Target, an ASCH domain-containing protein: MTLVTAQARQFAEGQVWKYRNRAEEPGSTLQINRIESEPKIGEVFHISVRDVRVKNARAPDGISTELPHSPVSRATLESSVTTLVGQSPVNPEYLEGYTTWRTAFEEGNAGVFTIPVSEIVDVIETTLNQ

Starting design, a 75-residue minibinder: NKVKFSKKLKILVKELFGEEALEKMVNVVRKLAKKKGKNLSDKEVEKVLEKYGDVLVYPFQIIYSRFLPEVYLKN

A model of the two together, with the target as the first chain:
């Protein structure tokens, strides 16, 4: 617990982490694009989840391989991440989803995920395919 | 289906996505629980939605808003 607790407190923008991924997407990683602190809910981490295999009938091959933006809590990251891979420049492609979320959040119409990242991927996939 | 929604979640979901989205949200919760080997009672679904309802709104914004899946998903 000590090592995990120390690393969890050191989350930084640009970090790429391995995480407890679904069996369908071995090698999937997440990147922390942006870290914010909100008065009522605390830290919000805006992440991309890459190399997923989300079933999506609207995709040309029926599979989406990236979630460019998901807003998550510290608890989500602490329950999900395993190995720090390193850092990479943040790709601005997450900004469209971020701006959409930010507008809704300021209106009181959006939240932050508090479940593990693999379950977030499951939630999105299940919602898309019903 | 006898699942009851909190007043806040009913208002939020009804205003953003329409009444049918509430039933779809129940179905998503049941499907996710089934993947973990659980068949939830109506009361158990209510508890999940009370705790996680705000979070579940985000995936429904993908489906029912004017924002297309490509904003939230890449190939």
């Amino acid at each position: 617990m000590t090592l995990v607790t120390a690393q969890a407190r050191q989350f930084a923008e640009g970090q790429v982490w391995k995480y407890r991924n679904r069996a369908e997407e071995p090698g999937s990683t997440l990147q922390i694009n942006r870290i914010e602190s909100e008065p009522k809910i605390g830290e919000v981490f805006h992440i991309s989840v890459r190399d997923v295999r989300v079933k999506n009938a609207r995709a040309p091959d029926g599979i989406s391989t990236e979630l460019p933006h998901s807003p998550v809590s510290r608890a989500t990251l602490e329950s999900s991440v395993t190995t720090l891979v390193g850092q990479s420049p943040v790709n601005p492609e997450y900004l469209e989803g971020y701006t959409t979320w930010r507008t809704a959040f300021e209106e009181g119409n959006a939240g932050v995920f508090t479940i593990p990242v693999s379950e977030i991927v499951d939630v999105i996939e299940t919602t898309l395919n019903q | 289906n006898k699942v009851k929604f909190s007043k806040k979640l009913k208002i939020l979901v009804k205003e953003l996505f329409g009444e049918e989205a509430l039933e779809k949200m129940v179905n998503v919760v049941r499907k996710l629980a089934k993947k973990k080997g659980k068949n939830l009672s109506d009361k158990e679904v209510e508890k999940v939605l009370e705790k996680y309802g705000d979070v579940l709104v985000y995936p429904f914004q993908i489906i029912y808003s004017r924002f297309l899946p490509e904003v939230y998903l890449k190939n």

The site on the target took in a loop running from G108 to I115, the helical stretch from D122 to N129 and the terminal Q130. It also included helical residues from T100 to E107 and a mostly loop region between N56 and P71. All structures and binding outcomes described here were computed, and none was tested by experiment.

Carrying V71→H, the modeled complex appeared about as stable as that of the starting design. Neither valine nor histidine at this binder loop position gave a reliable placement on the target, so there were no contacts to compare. The starting design was retained.

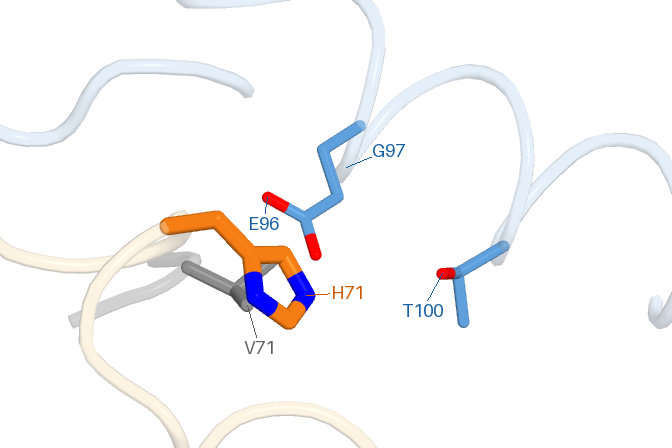
V71→H is shown with the old side chain in gray, the new one in orange and target residues E96, G97 and T100 in blue. Each close-up shows one of several predicted models, with close polar atoms joined by dashes; the discussion ignores those that don't recur across predictions.

For the V55→D candidate, binding was expected to be far stronger than the starting design's. The binder now took up a well-defined position, with D55, in its third helix, lying against target F113 and I115 and hydrogen bonding to the backbone and side chain of target T114. A carboxylate can accept hydrogen bonds that valine's side chain cannot, which probably anchored the helix to this target loop. This became the best design so far.

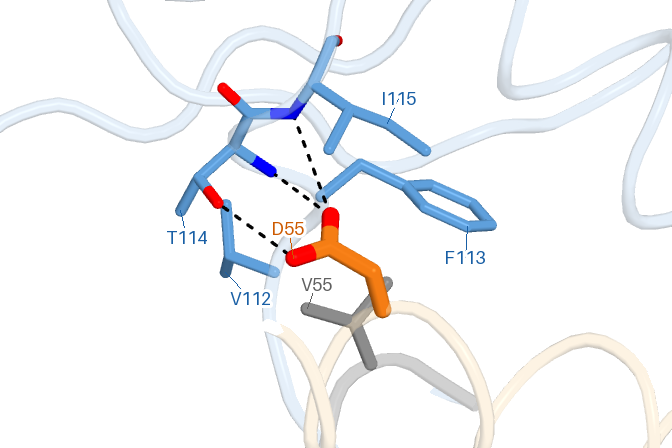
V55→D is shown with target residues V112, F113, T114 and I115.

According to the structural model, Y58→A decreased binding relative to the best design so far. The tyrosine, also in the third helix, had hydrogen bonded to target H69 and rested against P71, W101 and F113, whereas alanine reached only F113. The salt bridge from binder R66 to target E107 disappeared too. In this setting, nothing seemed to compensate for the lost ring, and the mutation was dropped.

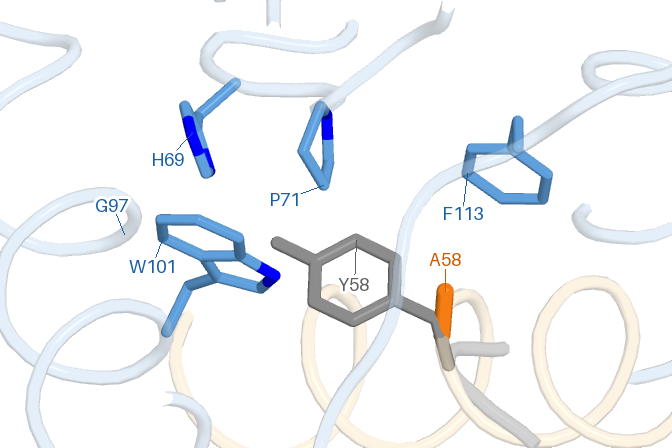
Y58→A is shown among target residues H69, P71, W101 and F113.

L12→Q gave a better predicted binder. In the first helix, leucine and glutamine alike only grazed target G108 and N109, while binder P59 and P69 lost contact with target T127 and R58, respectively. An amide may suit this polar edge better than a hydrocarbon, but the contacts did not explain the gain. Q12 was carried forward with D55.

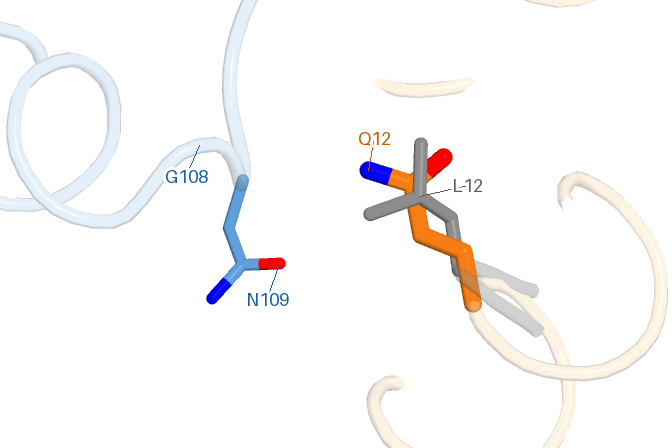
L12→Q is shown beside target residues G108 and N109.

Carrying Y58→A/P59→A, the binder formed a predicted interaction far stronger than that of the best design so far. A58 gave up the tyrosine's contacts with target H69, P71 and W101 and sat against G111, V112 and F113. A59 kept the proline's contacts with target F113 and V123, though not I124. Binder Q12 gained a hydrogen bond to the target's N109 backbone and binder K35 gained one to target T126, while binder K35 and K36 lost salt bridges.

Proline lacks the backbone NH used in helical hydrogen bonding, so replacing it may have let the third helix settle with a small residue at 58 close to the target loop. Y58→A had scored poorly with the proline present, but P59→A was never tried alone, so the credit belonged to the pair. Both mutations were kept.

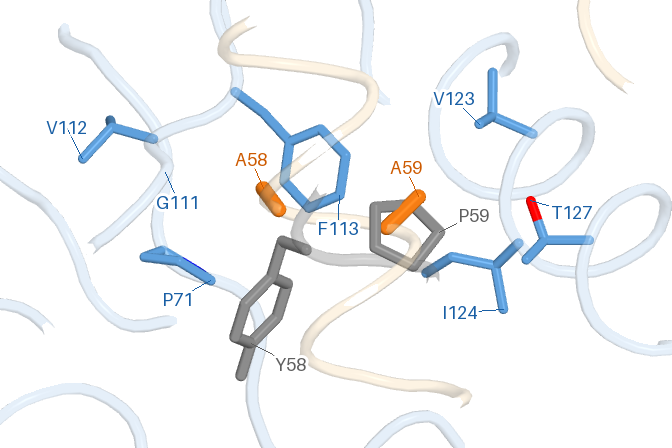
Y58→A/P59→A is shown with target residues including P71, G111, V112, F113 and V123.

In the calculations, L32→K appeared to be neutral. Leucine in the second helix had touched target D122, V123 and T126. Lysine preserved the V123 and T126 contacts and formed a salt bridge with D122, as binder K35 now did too. The cost of stripping water from these charges may have offset their attraction, and L32 stayed.

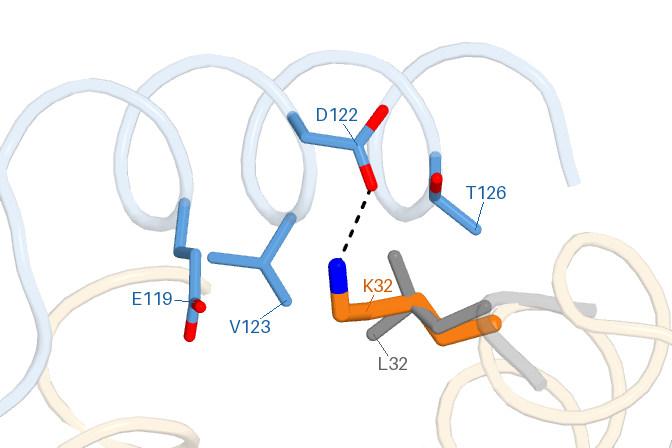
L32→K is shown with target residues E119, D122, V123 and T126.

With I63→V/V71→A, the modeled complex appeared more stable than the best design so far. Although smaller, V63 in the third helix held on to target T127 and L128 and added I124, suggesting a closer fit against the target helix. In the binder's loop, A71 lost the valine's contact with target E96. Binder E15, K31 and D54 picked up target N109, Q130 and G111, respectively. The contributions of the two mutations could not be separated, and both were carried forward.

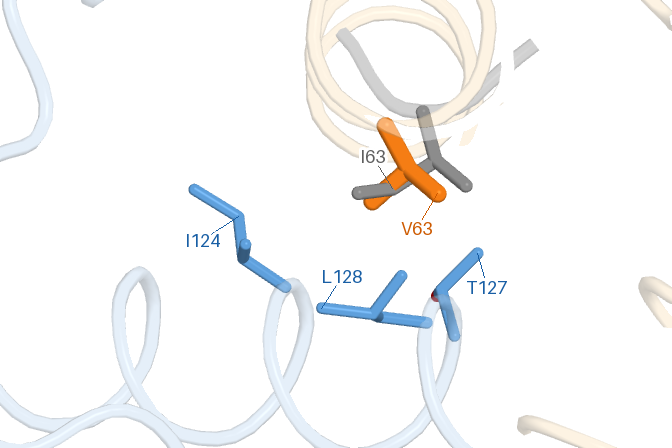
I63→V is shown against target residues I124, T127 and L128.

For K24→Y, binding was expected to be on par with the best design so far. Either side chain at this second-helix position leaned on target Q130. Binder Q61 gained a hydrogen bond to the target's T100 backbone, while binder K31 lost its contact with Q130. An aromatic ring apparently offered little extra at the target's chain end, and it was not adopted.

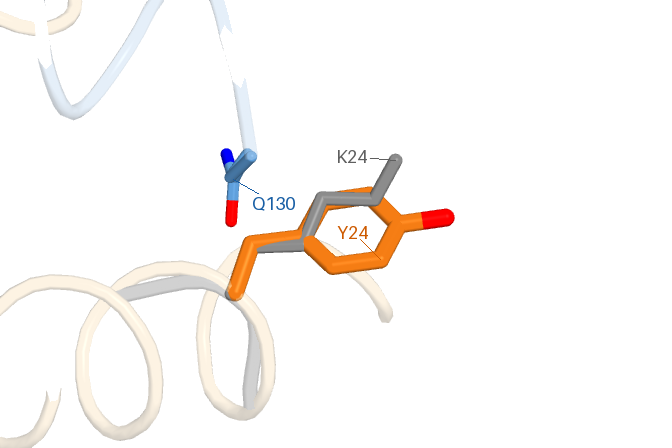
K24→Y is shown next to target residue Q130.

According to the model, E15→K/A59→G left binding essentially unaffected. E15 in the first helix had rested on target N109, which lysine only brushed. Glycine loosened the alanine's contacts with target F113 and V123, while binder V28 and L32 gained contacts on the target helix. Unless the mutations offset each other, neither the negative charge at 15 nor the methyl group at 59 seemed essential. The candidate was set aside.

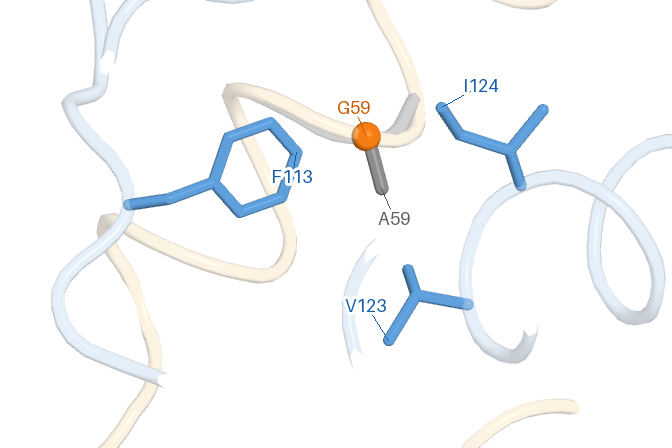
A59→G is shown with target residues F113, V123 and I124.

K31→A/L56→I brought no real change in predicted binding. In the second helix, alanine kept the lysine's contact with target Q130 but lost T126. In the third, L56 had scarcely reached target V123, and isoleucine had no lasting partner. New hydrogen bonds from binder K24 and Q61 to the target backbone may have balanced the lost packing. Neither mutation was kept.

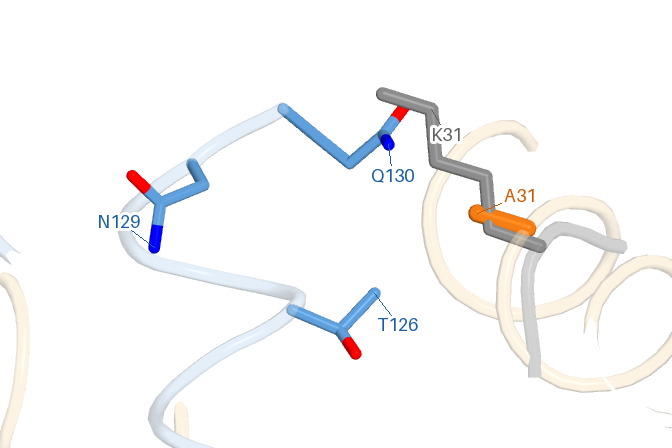
K31→A is shown with target residues T126, N129 and Q130.

Carrying N27→H/K31→H, both in the second helix, the binder formed a computed interaction that roughly matched that of the best design so far. H27 lost the asparagine's faint contact with target Q130. H31 lay against target T126 and Q130 as lysine had and added a hydrogen bond to Q130, but binder K35 lost its bond to T126. Trading polar contacts at this edge seemed to yield little, and the best design so far was unchanged.

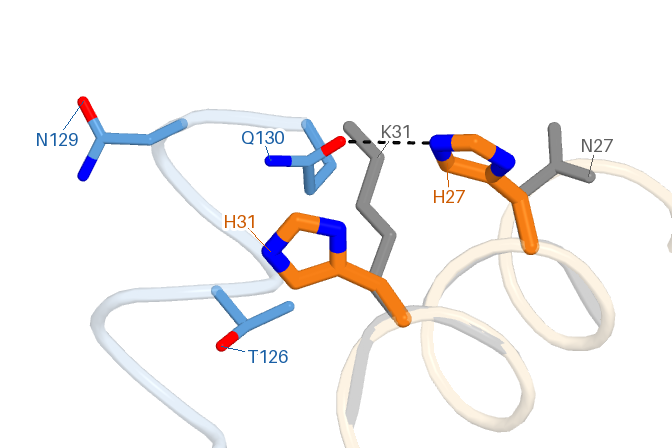
N27→H/K31→H is shown near target residues T126, N129 and Q130.

In the calculations, I62→Y/S65→H appeared to compromise binding. I62 in the third helix had fitted among target S70, F113 and I124. Tyrosine retained I124 but exchanged the others for target L67 and H69. Binder position 65 only skimmed target T100 with either residue. The larger ring may have fitted poorly beside F113, though a cost from the histidine could not be excluded. The pair was dropped.

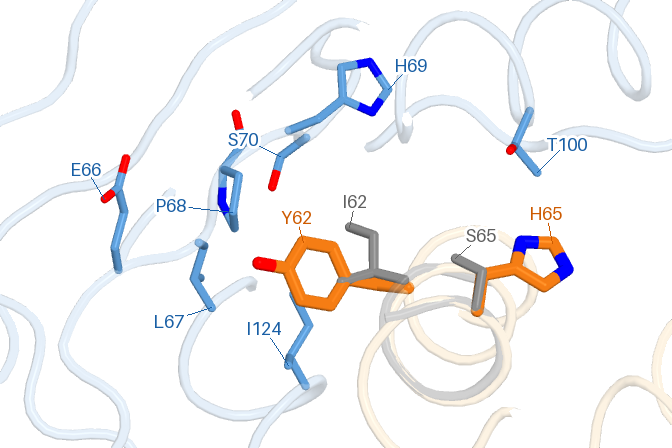
I62→Y/S65→H is shown with target residues including L67, H69, S70, T100 and I124.

Carrying V28→W, the modeled complex appeared far less stable than the best design so far. Valine in the second helix had touched target T127, while tryptophan spread across V123, T127 and Q130 and hydrogen bonded to T127. Meanwhile binder K24, A59 and F67 lost contact with target Q130, V123 and S64, respectively. The bulky ring probably made its own contacts at the expense of the wider fit, and V28 stayed.

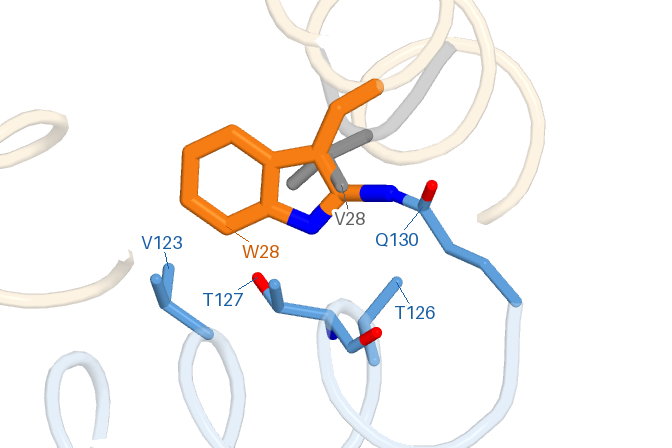
V28→W is shown against target residues V123, T126, T127 and Q130.

For F60→Y/F67→Y, binding was expected to be weaker than that of the best design so far. Both positions lay in the third helix. Y60 kept the contact with target T127 and added a hydrogen bond to Q130. Y67, however, left the phenylalanine's place among target S64, L67 and L128 for G97, and the binder shifted on the target. A hydroxyl may have been unwelcome between those leucines, although neither mutation was tested alone. Both phenylalanines were retained.

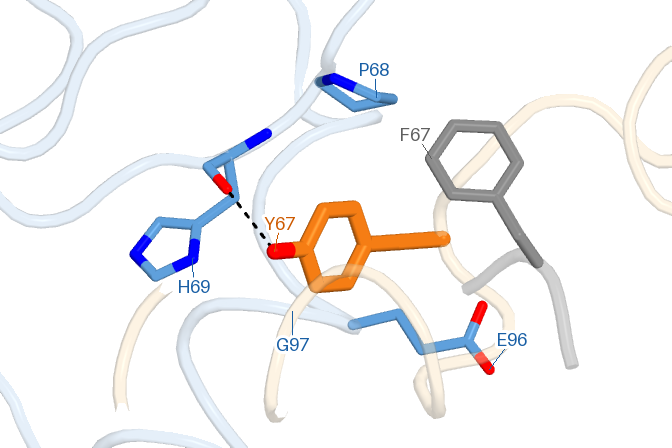
F67→Y is shown with target residues P68, H69, E96 and G97, with the old binder laid onto the new pose.

According to the model, K35→Q/D55→W decreased binding. Q35 in the second helix preserved the lysine's hydrogen bond to target T126. W55 lay against target F113, I115 and V123 but lost the aspartate's hydrogen bonds to the T114 side chain and the backbone of T114 and I115. That loss was a plausible cause, though the paired change left it unproven. The candidate was not taken further.

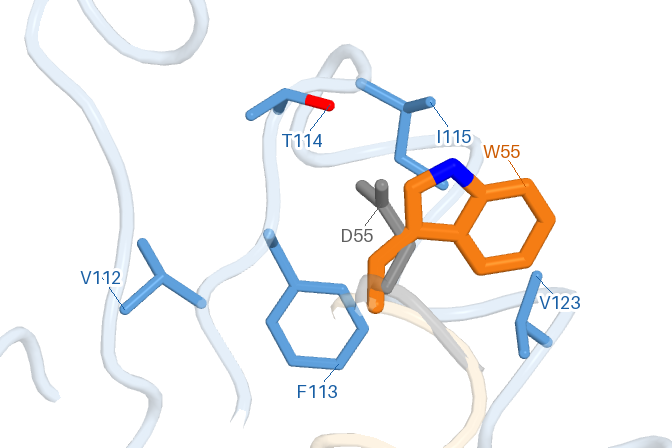
D55→W is shown with target residues V112, F113, T114, I115 and V123.

E15→I/K35→D made no appreciable difference to predicted binding. Isoleucine rested on target N109 as glutamate had. D35 lost the hydrogen bond to target T126 and found no steady partner, while binder L32 regained contact with target D122. The bond from position 35 therefore looked dispensable, and neither mutation was adopted.

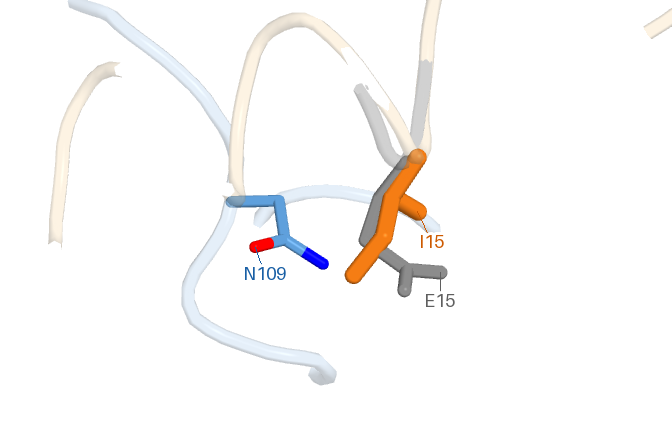
E15→I is shown beside target residue N109.

Carrying V28→R, the binder formed a predicted interaction far weaker than that of the best design so far. Arginine extended beyond the valine's contact with target T127 to T126 and Q130 without forming a salt bridge. Binder K24 and K31 both lost target Q130, and binder D54 lost target G111. Since arginine and tryptophan differ greatly in chemistry yet fared alike, their size was the likely problem. The mutation was dropped.

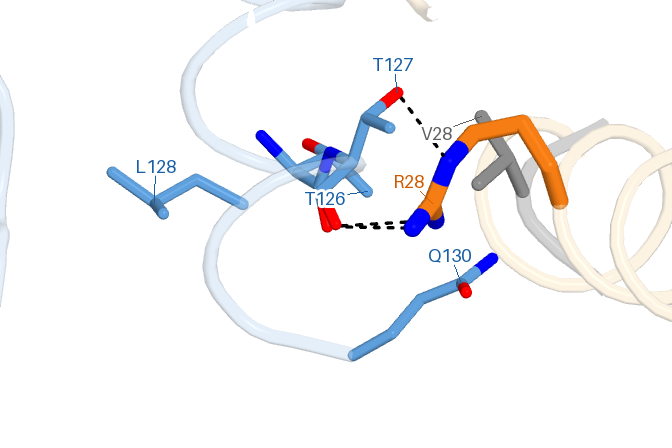
V28→R is shown with target residues T126, T127, L128 and Q130.

The best design overall carried L12→Q/V55→D/Y58→A/P59→A/I63→V/V71→A. It was predicted to bind far better than the starting design, with a confidently modeled interface.

Its sequence: NKVKFSKKLKIQVKELFGEEALEKMVNVVRKLAKKKGKNLSDKEVEKVLEKYGDDLVAAFQIVYSRFLPEAYLKN

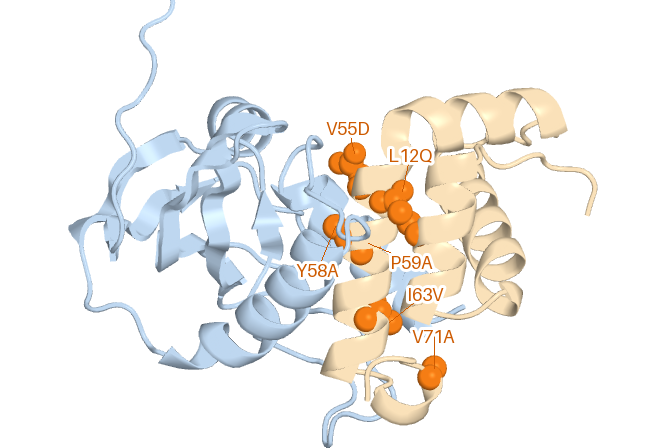
The whole final complex is shown with the target in pale blue, the binder in pale orange and the side chains that differ from the start as orange spheres.

The predictions favored a binder whose third helix lay across the target's G111 to I115 loop and the adjoining helix face of V123, I124, T127 and L128. The clearest preference was for aspartate at binder position 55, where it could hydrogen bond to that loop. Small residues at binder 58 and 59 were favored together, with no proline at 59. The nonpolar contacts were best served by compact branched side chains at binder 28, 62 and 63 and phenylalanines at 60 and 67, although of these only position 28 was tested alone. At the edge, glutamine was favored over leucine at binder 12, near target N109.

Binder positions 15, 24, 27, 31, 32, 35 and 56 accepted substitutions with no predicted gain, even where a salt bridge or hydrogen bond was added. The predictions argued most strongly against a large residue at 28. They also disfavored alanine at 58 while P59 remained, and the pairs that brought tryptophan to 55 or tyrosine to 60, 62 or 67. Across this site, they generally favored side chains that let the binder's helices sit close over larger ones that gained local contacts and disturbed the surrounding fit.